# Designing a nanobody against a molybdenum cofactor cytidylyltransferase

Our target was the molybdenum cofactor cytidylyltransferase of an Acidobacteriota bacterium, or possibly one domain of it. The site combined loops and helices, with aromatic and aliphatic side chains lying among charged ones.

Target sequence: MKRVAGLILAAGKSERMGSPKPLLRIYGRTFLEHIASEAQQSNLTEVKIVLGFRAELILERLPQLRQYVIINPKYEKGQLSSLISGLKTLEGASLDGVMPFLVDHPFVNRQLINQLVDSFSNHDNPIVTPTYRKKRGHPLIFGDELFPELLNAPVDQGAQVVVRKYQDKILHVETDEAGILLDIDTPKAYQEYVLNRRTLNGD

Starting nanobody, a VHH of 117 residues: QVQLVESGGGLVQSGDSLRLSCTASGRTISGFFMGWYRQAPGKRRELVADIIPGIGTLYADSVKGRFTISRDNTKDTVYLQMNSLKPEDTAVYYCNALDPEDKKNYWGKGTQVTVSS

Every structure and outcome here came from computer prediction, and none was measured at the bench. Residues are numbered sequentially along each chain, without an antibody numbering scheme. A script chose the changes, and each variant was compared with the best design so far, which we will call the baseline.

## Methionine in place of Asp50

We began in the nanobody's CDR2, where Asp50 hydrogen-bonded to the target's Tyr27 and Asn196. Methionine here was predicted to be severely damaging, and we kept the starting design. No reliable binding arrangement emerged. Methionine cannot reproduce a carboxylate's hydrogen bonds, which may explain the loss.

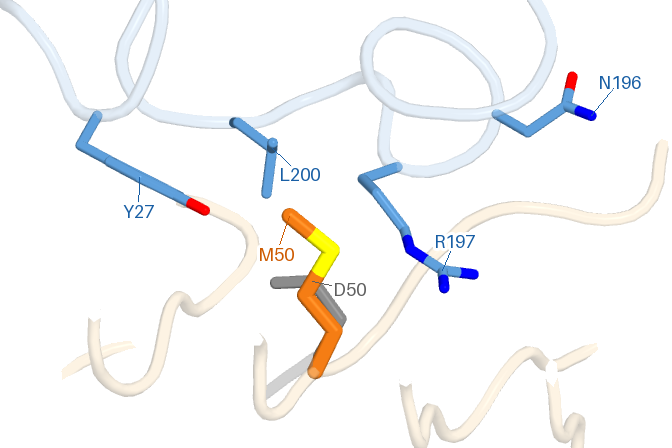
Methionine in place of Asp50 near the target's Tyr27 and Asn196, with the old side chain gray, the new one orange and target residues blue. Here and below, any dashes link polar atoms that lie close in one sampled model; the text follows the consensus of the predictions, so the two can differ.

## Phenylalanine in place of Leu98

Leu98, in CDR3, rested against the target's Tyr193 and Arg198. With phenylalanine, predicted affinity rose, and this variant became the baseline.

The new ring touched Tyr193, and the whole nanobody shifted. Its Phe33 reached the target's Arg197, while its Tyr37 moved a hydrogen bond from the backbone of the target's Asn196 to that of Arg197. Both the aromatic pairing and the new seating may have helped.

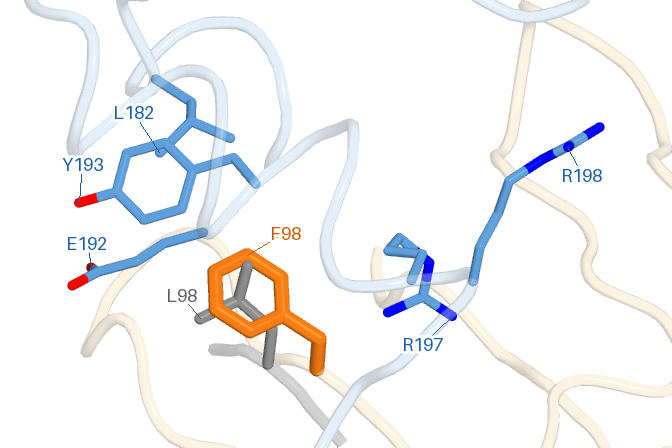
Phenylalanine in place of Leu98, with the target's Tyr193, Arg197 and Arg198.

## Phenylalanine in place of Gly35

Gly35, at the end of CDR1, only grazed the target's Arg197. Phenylalanine was predicted to diminish binding sharply and was discarded. The complex could not be modelled with confidence, perhaps because a large ring had no room where glycine had been.

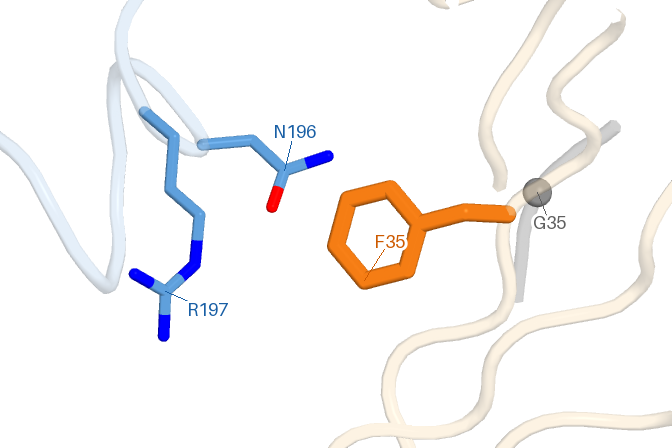
Phenylalanine in place of Gly35, beside the target's Asn196 and Arg197.

## Tyrosine in place of Phe98

Back in CDR3, Phe98 lay against the target's Tyr193, and tyrosine added just a hydroxyl to it. This variant was expected to be a weaker binder, so phenylalanine stayed.

Tyrosine kept the Tyr193 contact and hydrogen-bonded to the target's Glu192, but the nanobody lost packing against the target's Tyr27 and Leu181, and its Lys103 left Tyr193. The new bond apparently did not repay those losses.

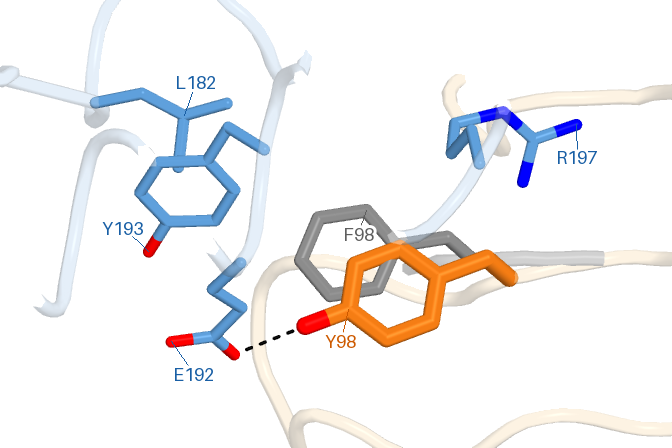
Tyrosine in place of Phe98, with the target's Glu192 and Tyr193.

## Lysine in place of Gly31

In CDR1, Gly31 sat just within reach of the target's Asp176 and Ala178. Predicted affinity fell steeply with lysine, and we kept glycine. There was no trustworthy structure to inspect. Although Asp176 offered an opposite charge, the loop may have needed glycine's small size or backbone freedom.

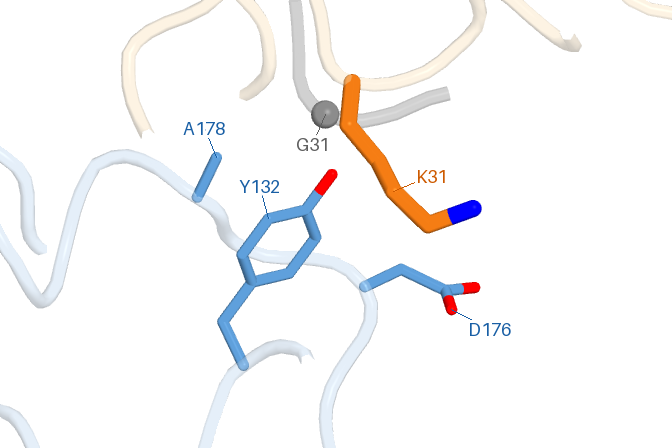
Lysine in place of Gly31, near the target's Tyr132, Asp176 and Ala178.

## Tyrosine in place of Phe33

Phe33 of CDR1 nestled among the target's Phe107, Leu182 and Arg197, and its backbone hydrogen-bonded to that arginine. The change to tyrosine was predicted to be highly damaging and was dropped. The nanobody found no convincing position on the target, plausibly because a hydroxyl is costly to bury in snug, largely oily surroundings.

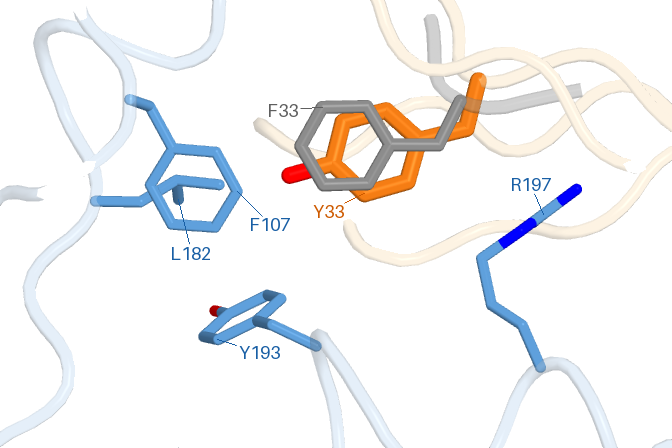
Tyrosine in place of Phe33, among the target's Phe107, Leu182, Tyr193 and Arg197.

## Leucine in place of Ile55

Ile55, in CDR2, touched the target's Ile26, Tyr27, His34 and Phe107. Its isomer leucine was predicted to diminish binding, leaving the baseline unchanged.

Leucine reached the same partners, but other contacts slipped, including the nanobody's Asp50 against Tyr27 and its Ile52 against Phe107. Moving the side chain's branch point probably disturbed the neighbors' fit.

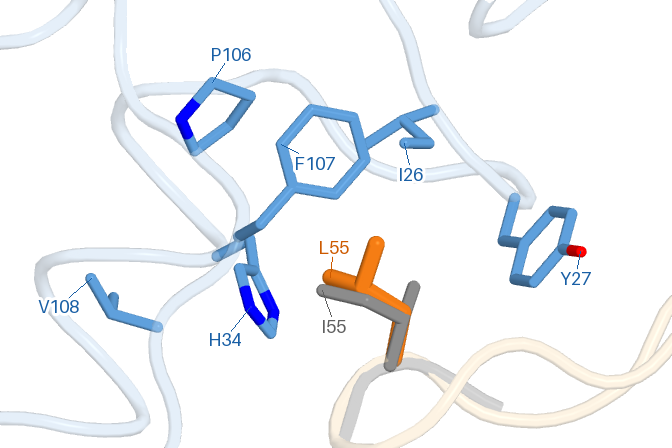
Leucine in place of Ile55, with the target's Ile26, Tyr27, His34 and Phe107.

## Aspartate in place of Leu58

Further along CDR2, Leu58 leaned on the target's Tyr27 and Arg198. With aspartate, the nanobody was expected to be a much stronger binder, and we carried the change forward.

Aspartate still touched Tyr27 and now formed a salt bridge with Arg198. Pairing the arginine's positive charge was evidently worth more than offering it a hydrocarbon surface.

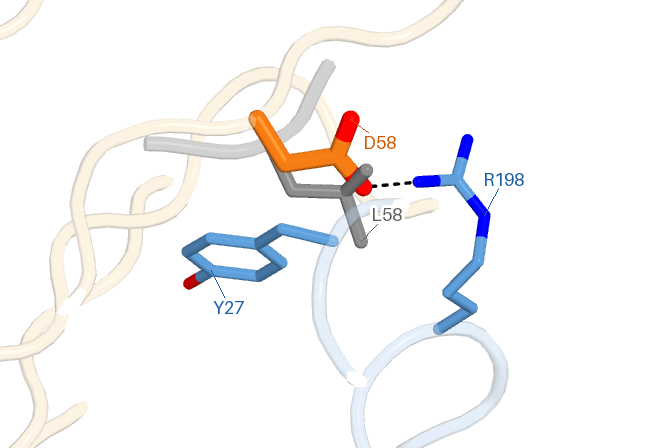
Aspartate in place of Leu58, with the target's Tyr27 and Arg198.

## Alanine in place of Gly35

We returned to the nanobody's Gly35, with its faint contact to the target's Arg197, and added a single methyl group. Predicted affinity fell, and glycine remained.

Alanine likewise only brushed Arg197, while the framework's Arg45 and Trp107 lost contact with the target's Gly202. Together with the phenylalanine result, this suggested little room for a side chain, though the local contacts showed no clear cause.

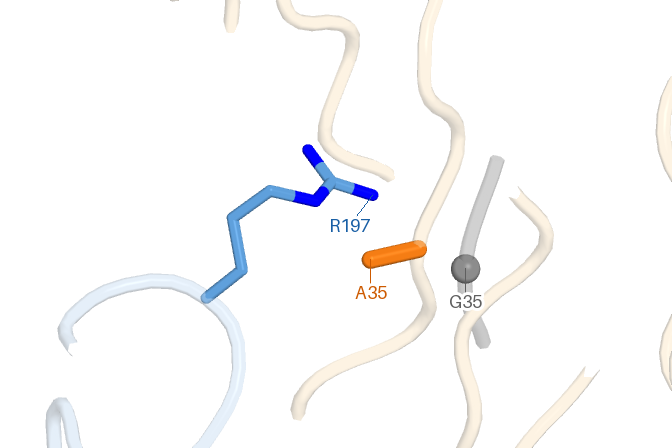
Alanine in place of Gly35, beside the target's Arg197.

## Proline in place of Gly54

Gly54, in CDR2, hovered near the target's His34, Glu38, Val108 and Asn109. Proline was predicted to be advantageous and joined the baseline.

Its ring settled against the target's Phe107, Val108, Asn109 and Glu177, and its backbone hydrogen-bonded to Asn109. The nanobody's Ile52 also gained contact with the target's Ile26 and a backbone hydrogen bond to Tyr27, although a few contacts elsewhere were lost. Proline probably filled a gap while steadying the loop.

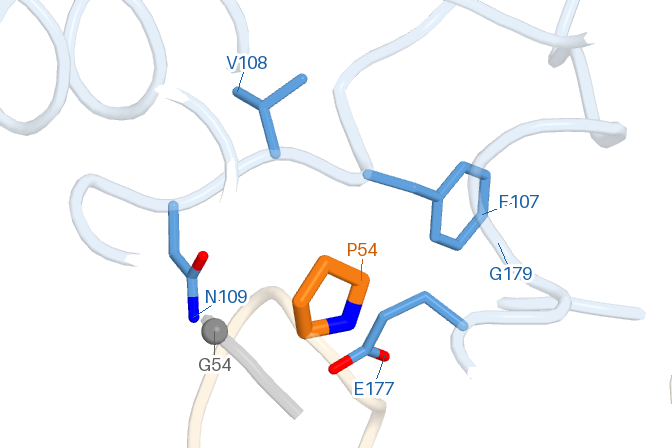
Proline in place of Gly54, with the target's Phe107, Val108, Asn109 and Glu177.

## Leucine in place of Phe98 and Glu101, glutamine in place of Asn105

These changes came together in CDR3. Phe98 had touched the target's Tyr193, Glu101 had formed salt bridges with its Arg133 and Lys135, and Asn105 had skimmed its Leu200. The combination was expected to be a weaker binder, and none of it was retained.

Leu98 lost Tyr193, Leu101 traded the salt bridges for the target's Tyr132 and Leu181, and Gln105 lay against Leu200. Losing the ring at 98 was a plausible cause, given the earlier comparison with leucine, but this variant could not separate the effects.

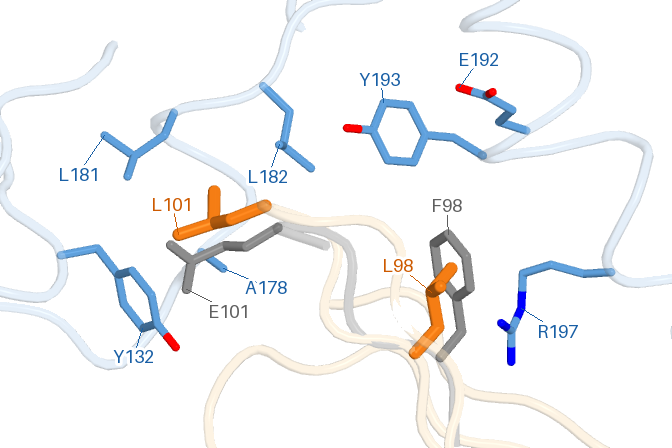
Leucine in place of Phe98 and Glu101, with the target's Tyr132, Leu181 and Tyr193.

## Methionine in place of Asp58

The nanobody's Asp58 touched the target's Tyr27 and paired with its Arg198. Methionine was predicted to diminish binding greatly, so aspartate stayed.

The Tyr27 contact survived, but the salt bridge vanished and packing by the nanobody's Asp50 and Ile52 loosened. Both hydrophobic residues seen here fared far worse than aspartate, which pointed to charge as the useful feature.

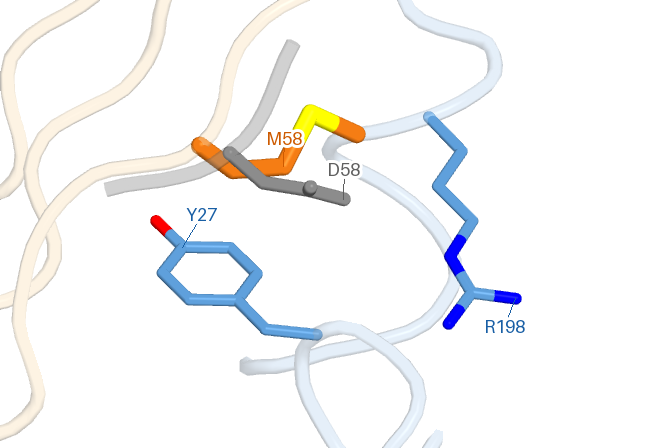
Methionine in place of Asp58, with the target's Tyr27 and Arg198.

## Leucine in place of Gly56

Gly56 of CDR2 made only glancing contact with the target's Tyr27. With leucine, predicted affinity dropped markedly, and the change was set aside.

Leucine did reach the target's Ile26 and Tyr27. However, the nanobody's Ile52 lost its contacts with Ile26 and the target's Arg197, along with its backbone hydrogen bond to Tyr27. The added bulk seemed to displace a more useful neighbor.

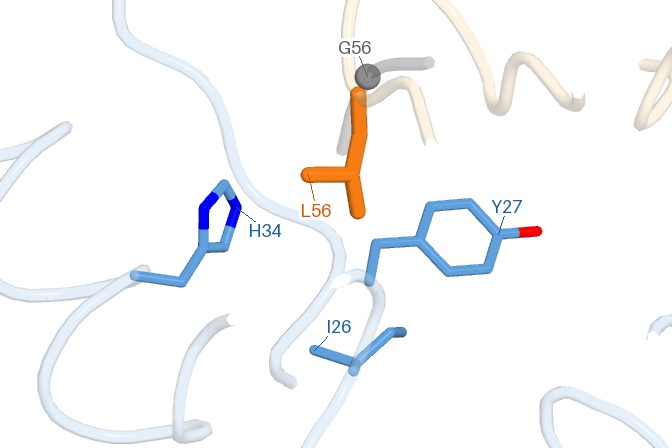
Leucine in place of Gly56, near the target's Ile26, Tyr27 and His34.

## Histidine in place of Thr57

Next door in CDR2, Thr57 also scarcely met the target's Tyr27. Histidine was predicted to be tolerated, with essentially no change, and the baseline kept threonine. The new ring was just as peripheral, and only the contact between the nanobody's Lys103 and the target's Tyr193 disappeared. This side chain probably contributed little.

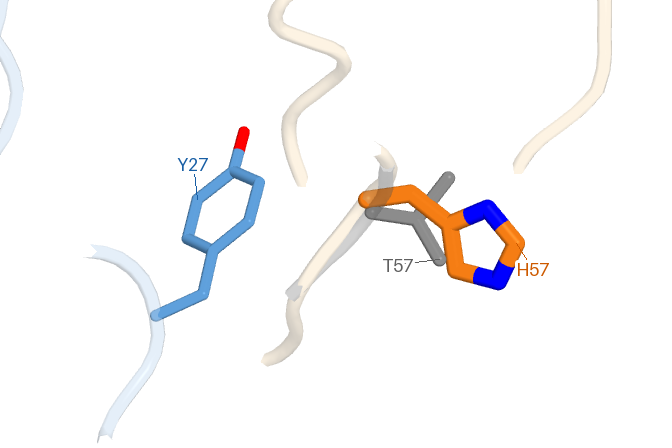
Histidine in place of Thr57, near the target's Tyr27.

## Aspartate in place of Thr28, valine in place of Pro100, phenylalanine in place of Glu101

Thr28 of CDR1 lay at the fringe of the target's Arg133. In CDR3, Pro100 touched the target's Leu182 and made a backbone hydrogen bond to its Tyr193, while Glu101 paired with its Arg133 and Lys135. Together, the changes were predicted to boost binding, and all entered the baseline.

Asp28 formed a salt bridge with Arg133, despite sitting near the like charge of the target's Asp176. Val100 preserved proline's contacts, and Phe101 spread over the target's Tyr132, Ala178 and Leu181. The nanobody's Ser30 and Gly31 also gained hydrogen bonds to Tyr132, while its Ile55 left the target's Tyr27. Aspartate may have taken over the charge pairing and freed position 101 for hydrophobic packing, but no change was tested alone.

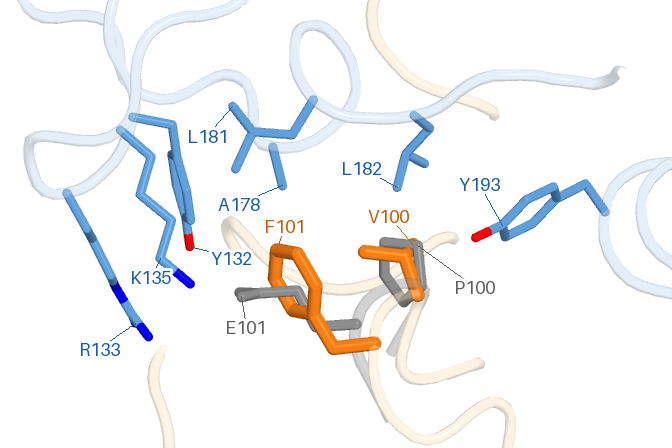
Valine in place of Pro100 and phenylalanine in place of Glu101, with the target's Tyr132, Arg133, Leu181 and Leu182.

## Tyrosine in place of Gly35, glutamine in place of Asp50, leucine in place of Ile52

The nanobody's Gly35 still only grazed the target's Arg197. Its Asp50 formed a salt bridge with that arginine and a hydrogen bond to the target's Tyr27. Its Ile52 touched both, as well as the target's Ile26 and Phe107. This variant was expected to be a far weaker binder and was not adopted.

Tyr35 reached the target's Asn196 and Arg198, but Gln50 and Leu52 held on only to Tyr27. The nanobody's Phe33, Met34 and Tyr37 all lost Arg197 too. The collapse of that network was the likely cause, although we could not assign it to one change.

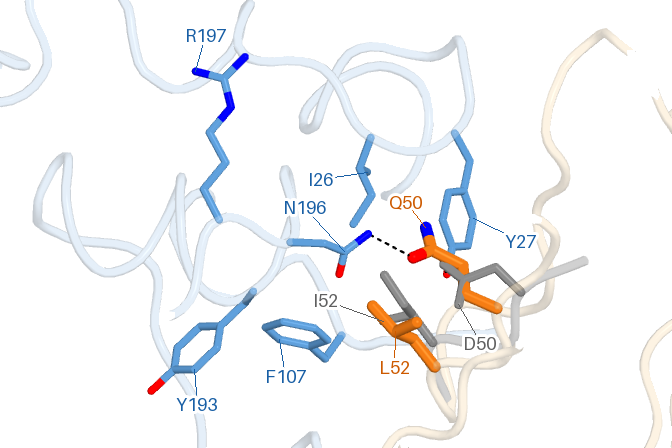
Glutamine in place of Asp50 and leucine in place of Ile52, with the target's Ile26, Tyr27, Phe107 and Arg197.

## The final design

The best design carried Asp28, Pro54, Asp58, Phe98, Val100 and Phe101. It was predicted to bind far more strongly than the starting nanobody, with a confidently modelled interface.

Final sequence: QVQLVESGGGLVQSGDSLRLSCTASGRDISGFFMGWYRQAPGKRRELVADIIPPIGTDYADSVKGRFTISRDNTKDTVYLQMNSLKPEDTAVYYCNAFDVFDKKNYWGKGTQVTVSS

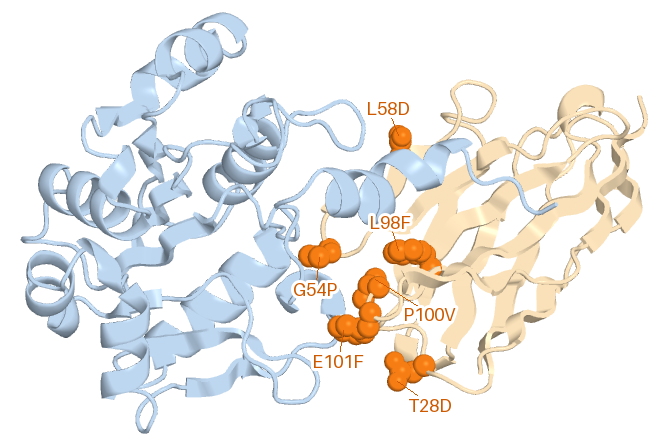
The final complex, with the target pale blue, the nanobody pale orange and side chains that differ from the start as orange spheres.

## What this target wants

The predictions favored acidic side chains facing the target's arginines. The clearest case was the nanobody's Asp58 opposite Arg198. Its Asp50 paired with Arg197 and hydrogen-bonded to Tyr27, and its Asp28 met Arg133, though that change was tested only in combination.

They also favored closely fitted hydrophobic groups. The nanobody's Phe33 sat by the target's Phe107 and Leu182, and its Phe98 by Tyr193. Its Ile52, Pro54 and Ile55 covered the patch around the target's Ile26, Tyr27 and Phe107. With less certainty, Phe101 suited the surface at the target's Tyr132 and Leu181.

On the nanobody, the predictions argued against hydroxyls on the rings at 33 and 98, hydrophobic residues at 50 and 58, leucine at 55, and added bulk at glycines 31, 35 and 56. Above all, they favored new contacts that left the existing hold on the target's Tyr27 and Arg197 intact.